# Substitutions in a minibinder against a MerR transcriptional regulator

The target was a DNA-binding transcriptional MerR regulator from Pseudomonadota.

Target sequence: MNYHTSVFTIGNLAKSSGVTTPTIRFYEEIGLIPKARRSQSGQRYYEDEDVSRVTFIKQCRDFGFSIDQIRVLLELSVSSERNCIETRDIAQGHLDEVRQKMEELRKLEARLETFVKRCDEACAGGPGDECIIFKDLAGQPTRSCCG

Starting binder sequence: GPGSPPSEEERELAEQILALVTPQLEERGKDVRLARAFVAALQQTADDGDDVSAETAIEFVAELLDGNITPEEIRQLRELLEAFRAAARRRLAQ

Predicted structure:
């Protein structure tokens, strides 16, 4: 069953798709969505397909895809002549980037965890200027600061 | 009211916003045409009678820069956006 009976104001589109009205206008200006149709009073209006399209764009943005990548993904979503491998390759490239960032964050987490443990073991609750965390970050030799 | 042309003040502030955002995009290797698209969207928002906070507009610019926006850049942008909002509100109050 196919339901297609509603028209939307720009405010309705924004609420339904989870973006702001300036974002919708931006998408129009860069061509990610078609220019809005205008009513006799000059007010923008949109249809169900516009909600679906803006929602898709938002999801891609939430995944970290760039505007240029989103253009290609939108084109692939309606093309019978391009295949799923192109979409897969774009997604794989982005996945590789995410994995690299996760590894960098894992290394930072391990370093911070070590620093916190050393502070807890050496002098938890002592004066701030004697905190081992500051000395470790500054590269100074540490000593036992707790009696 | 809606449909009136932008005031000279609005146009001058829009030009200043464009001049501020364009090099920020360029420094980060982004498509500088996005600055013009941002300003066009901002003007259309005002022309439609919508009132959008400077903070919302700043969040959009920050997203275009992948979050790489400095506090100084934010302060400069906020000042221009607040002035632009005020000018648009004065025009539409006529």
């Amino acid at each position: 069953m196919n339901y297609h009976t509603s028209v939307f104001t720009i405010g309705n589109l924004a609420k339904s798709s989870g973006v702001t009205t300036p974002t919708i206008r931006f998408y129009e200006e860069i061509g990610l969505i078609p220019k809005a149709r205008r009513s006799q009073s000059g007010q923008r209006y949109y249809e169900d397909e516009d909600v679906s399209r803006v929602t898709f764009i938002k999801q891609c943005r939430d995944f970290g895809f760039s505007i240029d990548q989103i253009r290609v993904l939108l084109e692939l979503s309606v093309s019978s002549e391009r295949n799923c491998i192109e979409t897969r390759d774009i997604a794989q490239g982005h996945l590789d980037e995410v994995r690299q960032k996760m590894e960098e964050l894992r290394k930072l987490e391990a370093r911070l965890e070590t620093f916190v443990k050393r502070c807890d073991e050496a002098c938890a609750g002592g004066p701030g200027d004697e905190c081992i965390i500051f000395k470790d970050l500054a590269g100074q030799p540490t000593r036992s600061c707790c009696g | 009211g809606p449909g009136s042309p932008p005031s000279e003040e609005e146009r001058e502030l829009a030009e200043q916003i464009l001049a501020l955002v364009t090099p920020q995009l360029e420094e980060r290797g982004k498509d500088v045409r996005l600055a013009r698209a941002f300003v066009a969207a901002l003007q259309q928002t005002a022309d439609d009678g919508d009132d959008v906070s400077a903070e919302t507009a700043i969040e959009f610019v920050a997203e275009l820069l992948d979050g790489n926006i400095t506090p100084e850049e934010i302060r400069q942008l906020r000042e221009l956006l607040e002035a632009f909002r005020a000018a648009a509100r004065r025009r539409l109050a006529q």

All structures and effects on binding described here were predicted by computation, not measured.

## Val52Gln

In the starting binder, which served as the first template, the loop residue Val52 rested against target Pro22. Replacing it with glutamine was predicted to destabilize the complex, and valine was kept. The design could not be placed reliably on the target, so its contacts were unknown. A polar amide may have been a poor partner for the nonpolar proline ring.

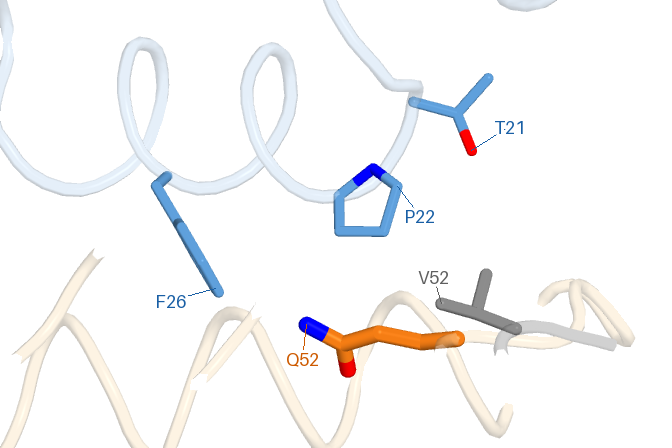
Binder Val52Gln, with the old side chain in gray, the new one in orange, and target Thr21, Pro22 and Phe26 in blue. The close-ups each come from a single predicted structure, whose polar contacts are dashed; the discussion ignores those that don't recur across predictions.

## Phe60Trp

Phe60, in binder helix 3, lay against target Thr23 and Phe26. Tryptophan at this position was predicted to stabilize the complex greatly, and the design became the template. Trp60 kept both contacts, reached target Pro22 and formed a hydrogen bond to Thr23. Elsewhere, binder Ala37 and Leu64 met target Ile30, and binder Lys30 formed a salt bridge with target Asp68. The indole probably helped by offering a broader aromatic face and a hydrogen-bond donor that phenylalanine lacks.

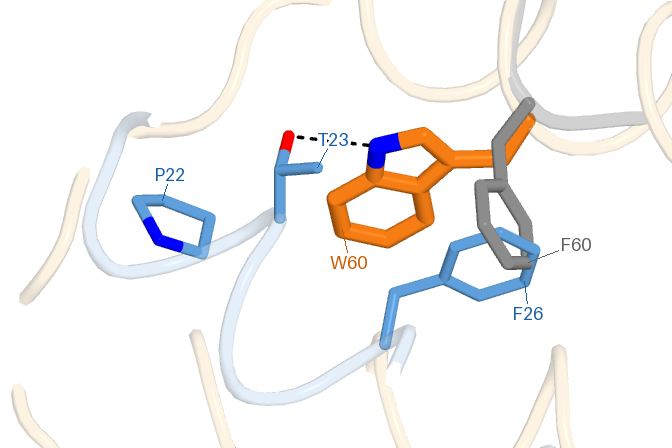
Binder Phe60Trp with target Pro22, Thr23 and Phe26, the earlier binder superimposed on the new pose.

## Gln44Ala

Gln44, in binder helix 2, only grazed target Arg25 and Arg44. Shortening it to alanine was predicted to stabilize the complex, and the substitution was carried forward. Ala44 made marginal contact with target Arg25 and Glu29, while binder Asp48 lost its salt bridge to target Arg44. These contacts did not explain the gain, although alanine's strong preference for helices may have contributed.

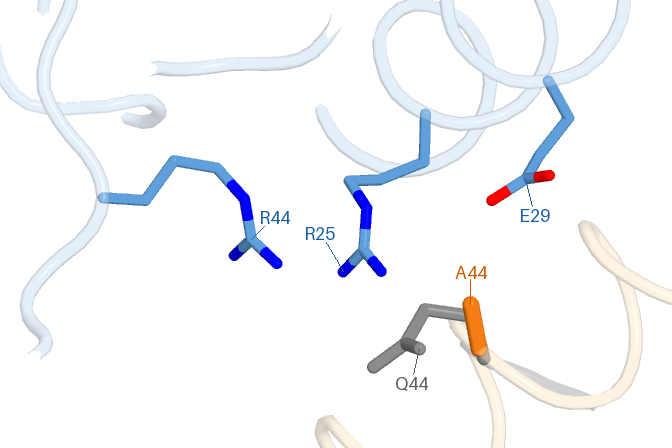
Binder Gln44Ala with target Arg25, Glu29 and Arg44.

## Asp50Val

The binder loop residue Asp50 touched target Pro22. With valine in its place, the complex was predicted to be destabilized, so the template was unchanged. Val50 touched the same proline, and the contacts offered no clear reason for the loss.

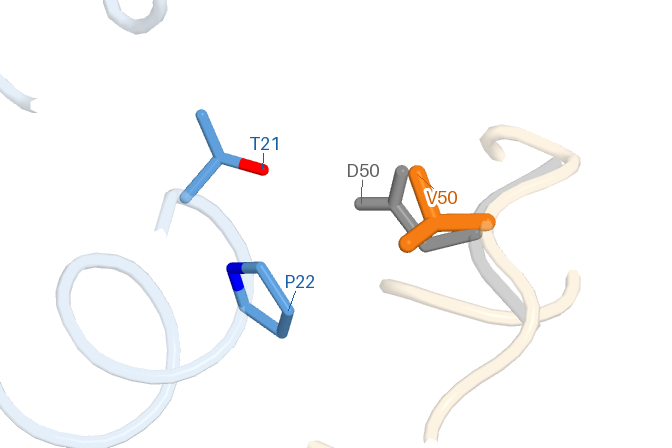
Binder Asp50Val with target Thr21 and Pro22.

## Trp60Phe

Binder Trp60, which contacted target Pro22, Thr23 and Phe26 and hydrogen-bonded to Thr23, was returned to phenylalanine. A large destabilization was predicted, and tryptophan stayed. No dependable model of the bound design emerged. The result agreed with the earlier comparison at this position, suggesting that the indole's size, its hydrogen bond or both still mattered with binder Ala44 present.

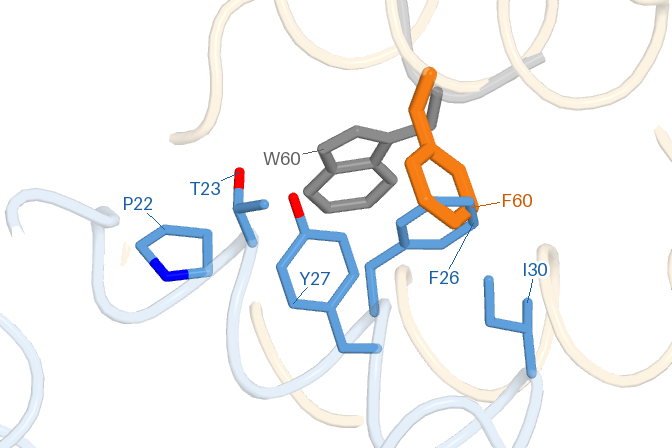
Binder Trp60Phe superimposed on the template's pose, with target Pro22, Thr23, Phe26, Tyr27 and Ile30.

## Asp48Trp

Asp48, in binder helix 2, formed a salt bridge with target Arg25. Substituting tryptophan was predicted to destabilize the complex strongly, and the design was set aside. Trp48 lay against target Arg25 and Arg44. Aromatic rings can stack on arginine, but here such contact apparently could not make up for the lost pairing of opposite charges.

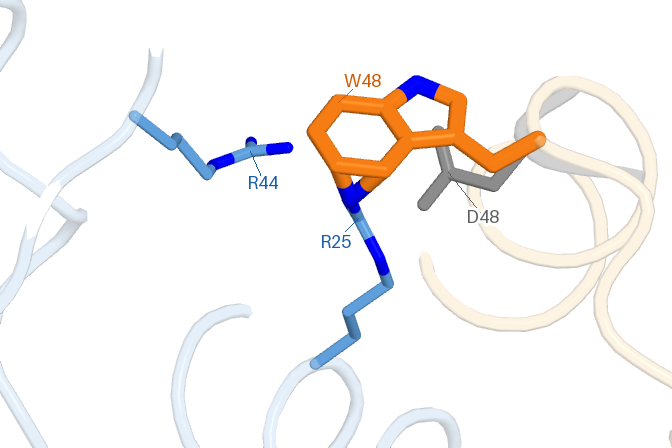
Binder Asp48Trp with target Arg25 and Arg44.

## Asp50Asn

Binder Asp50, next to target Pro22, was changed to its neutral counterpart, asparagine. Predicted stability was about the same, and the template was retained. Asn50 kept the proline contact, while binder Asp48 regained its salt bridge with target Arg44 and binder Ala37 lost contact with target Glu29. The negative charge at position 50 appeared dispensable.

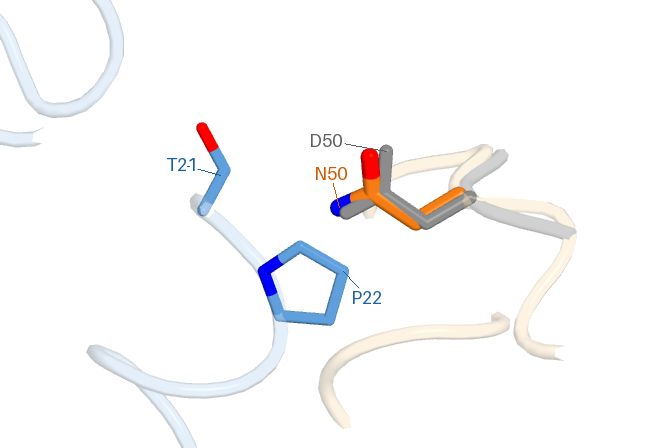
Binder Asp50Asn with target Thr21 and Pro22.

## Ala41Lys

Ala41, in binder helix 2, sat against target Phe26 and Glu29. Lysine here was predicted to destabilize the complex severely and was not adopted. The design's position on the target was too uncertain to assign contacts. Although lysine could in principle pair with Glu29, its long side chain probably did not fit the space occupied by a methyl group.

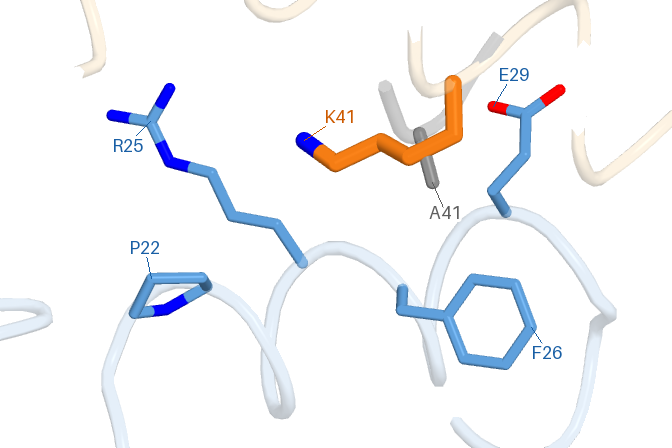
Binder Ala41Lys with target Pro22, Arg25, Phe26 and Glu29.

## Asp50Glu

Binder Asp50, in contact with target Pro22, was lengthened to glutamate. The substitution was predicted to leave stability essentially unchanged, and aspartate remained. Glu50 reached target Thr21 as well as Pro22, but this extra contact seemed to add little.

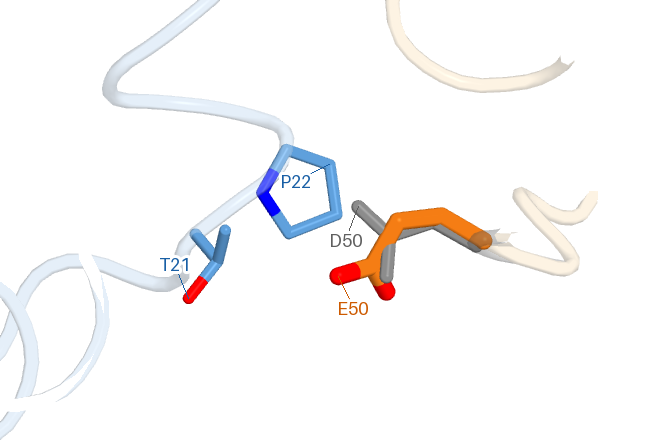
Binder Asp50Glu with target Thr21 and Pro22.

## Ala41Leu

Leucine replaced binder Ala41, whose neighbors were target Phe26 and Glu29. The complex was predicted to be greatly destabilized, and alanine was kept. Leu41 contacted target Arg25 and Phe26, but binder Ala37 parted from target Ile30, and binder Thr45 and Asp50 both parted from target Pro22. Together with the lysine result, this suggested that a bulky residue here wedged the surfaces apart, whether charged or nonpolar.

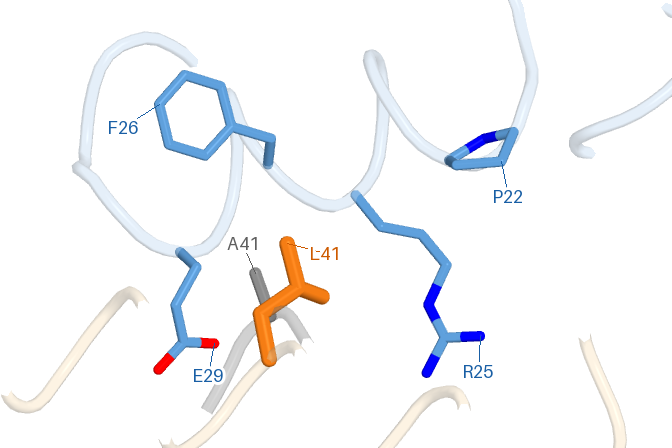
Binder Ala41Leu with target Pro22, Arg25, Phe26 and Glu29.

## Ala37Tyr

Ala37, in binder helix 2, touched target Glu29 and Ile30. Tyrosine was predicted to destabilize the complex and was not carried forward. Tyr37 had the same partners, so the contacts did not account for the loss. The ring may have been awkward to accommodate so close to the target.

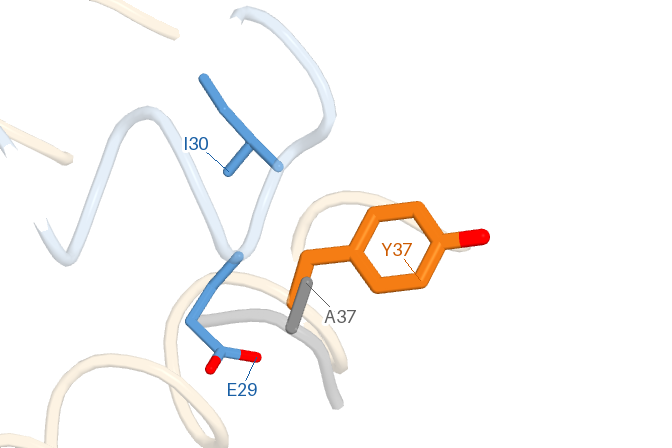
Binder Ala37Tyr with target Glu29 and Ile30.

## Ala40Ser

Ala40, also in binder helix 2, rested on target Glu29. Serine had no appreciable predicted effect on stability, and the template stood. Ser40 maintained that contact, although binder Ala37 no longer touched Glu29. The added hydroxyl appeared to be tolerated without contributing a useful interaction.

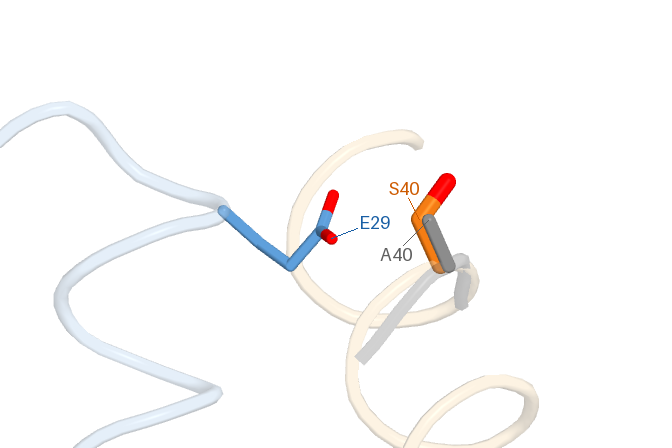
Binder Ala40Ser with target Glu29.

## Ala40His

Binder Ala40, beside target Glu29, was next exchanged for histidine. The complex was predicted to be about as stable as before, so alanine stayed. His40 only brushed Glu29, and binder Asp66 was no longer close to the like-charged target Asp68. Tolerance of both serine and histidine suggested that position 40 had room to spare.

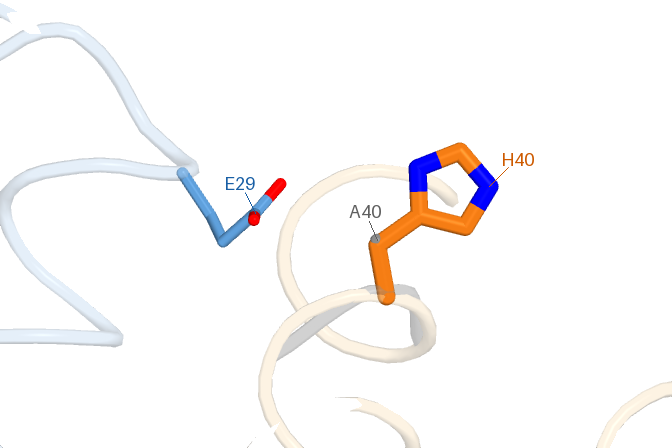
Binder Ala40His with target Glu29.

## Glu63Phe

Glu63, in binder helix 3, lay along target Arg61 and formed a salt bridge with it. Phenylalanine was predicted to stabilize the complex, and this design became the template. Phe63 still touched Arg61 and also reached target Phe26, Leu32, Ile67 and Ile70. Binder Asp66 met target Ser66 and was no longer near target Asp68, while binder Ala37 lost contact with target Glu29. Covering the hydrophobic patch probably outweighed the loss of the salt bridge.

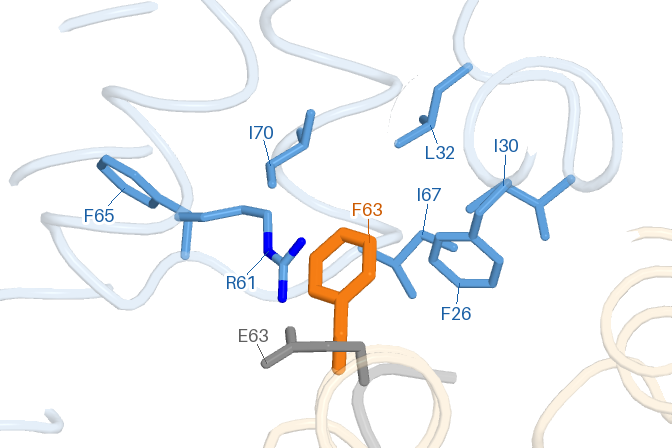
Binder Glu63Phe with target Phe26, Ile30, Leu32, Arg61, Phe65, Ile67 and Ile70.

## Phe63Val

Binder Phe63, surrounded by target Phe26, Leu32, Arg61, Ile67 and Ile70, was changed to valine. This was predicted to destabilize the complex, and phenylalanine was retained. Val63 reached only Arg61 and Ile67, which suggested that a nonpolar residue also needed enough length to span the patch.

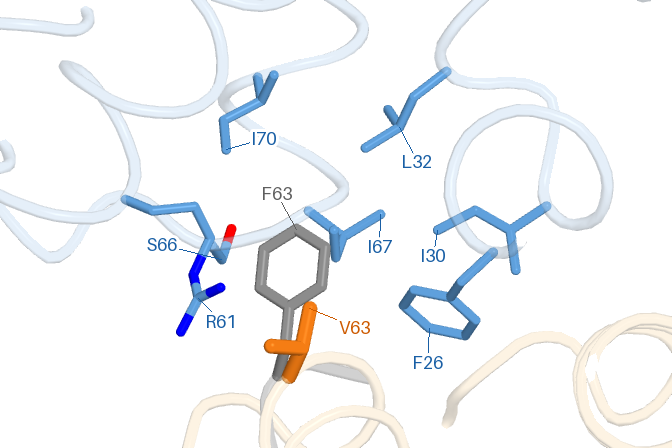
Binder Phe63Val with target Phe26, Ile30, Leu32, Arg61, Ser66, Ile67 and Ile70.

## Asp50Ile

Isoleucine replaced binder Asp50, which still adjoined target Pro22. Neither clear stabilization nor destabilization was predicted, and the template was kept. Ile50 preserved the proline contact. The contacts did not explain why it was tolerated when the similar valine, tested on an earlier template, was not.

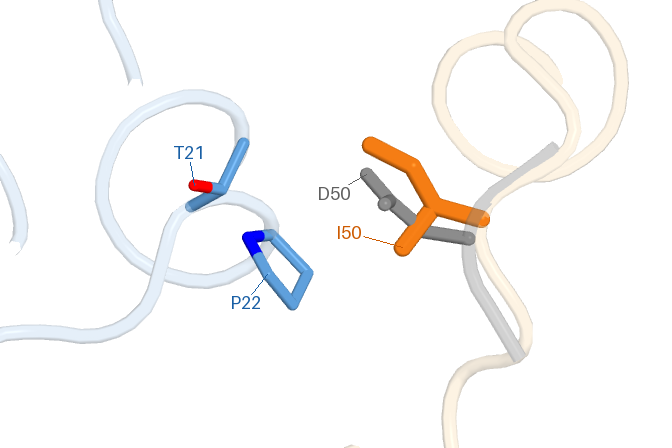
Binder Asp50Ile with target Thr21 and Pro22.

## Asp50Met

Binder Asp50, against target Pro22, was changed to methionine. Predicted stability stayed close to that of the template, and the substitution was not adopted. Met50 extended across target Thr21, Pro22 and Arg25, while binder Ala40 lost contact with target Glu29. Wider contact from this loop position again seemed to bring no net benefit.

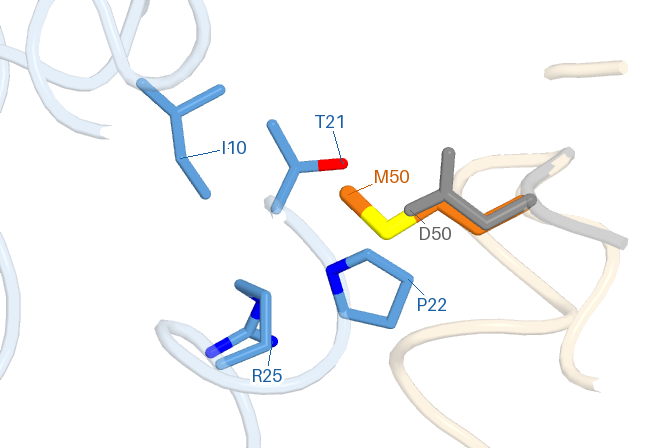
Binder Asp50Met with target Ile10, Thr21, Pro22 and Arg25.

## The design combining Gln44Ala, Phe60Trp and Glu63Phe

The best design carried these three substitutions, which together were predicted to stabilize the complex greatly relative to the starting binder.

Final binder sequence: GPGSPPSEEERELAEQILALVTPQLEERGKDVRLARAFVAALQATADDGDDVSAETAIEWVAFLLDGNITPEEIRQLRELLEAFRAAARRRLAQ

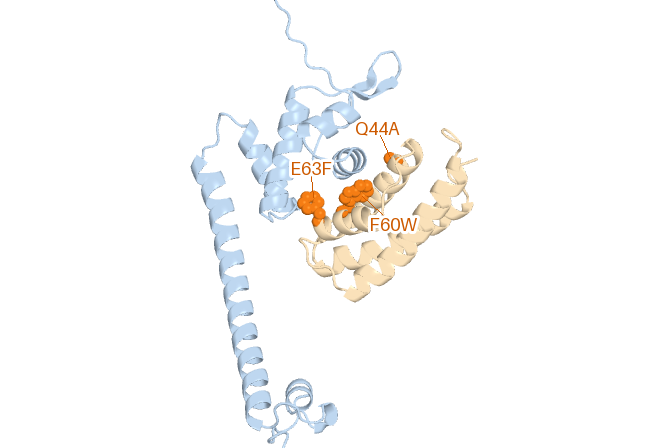
The whole final complex, with the target in pale blue, the binder in pale orange and the side chains that differ from the start as orange spheres.

The predictions favored large aromatic side chains on binder helix 3. Tryptophan at position 60 covered target Pro22, Thr23 and Phe26 and hydrogen-bonded to Thr23, while phenylalanine at position 63 spanned the hydrophobic patch of target Phe26, Leu32, Ile67 and Ile70. Binder Leu34 and Leu64 added nonpolar contact with target Ile30, although neither was varied.

On binder helix 2, the predictions favored alanine at positions 37, 44 and especially 41, where the helix lay close to target Phe26 and Glu29. They also favored aspartate at position 48, which paired with target Arg25 and Arg44 in the final model. In the adjoining loop, valine was preferred at position 52, against target Pro22. Binder positions 40 and 50 accepted varied side chains without gain, apart from the unfavorable Val50.

By these predictions, a binder for this surface should avoid bulk at positions 37 and 41, an aromatic in place of the acid at 48, a polar replacement such as glutamine at 52, and smaller side chains at 60 and 63.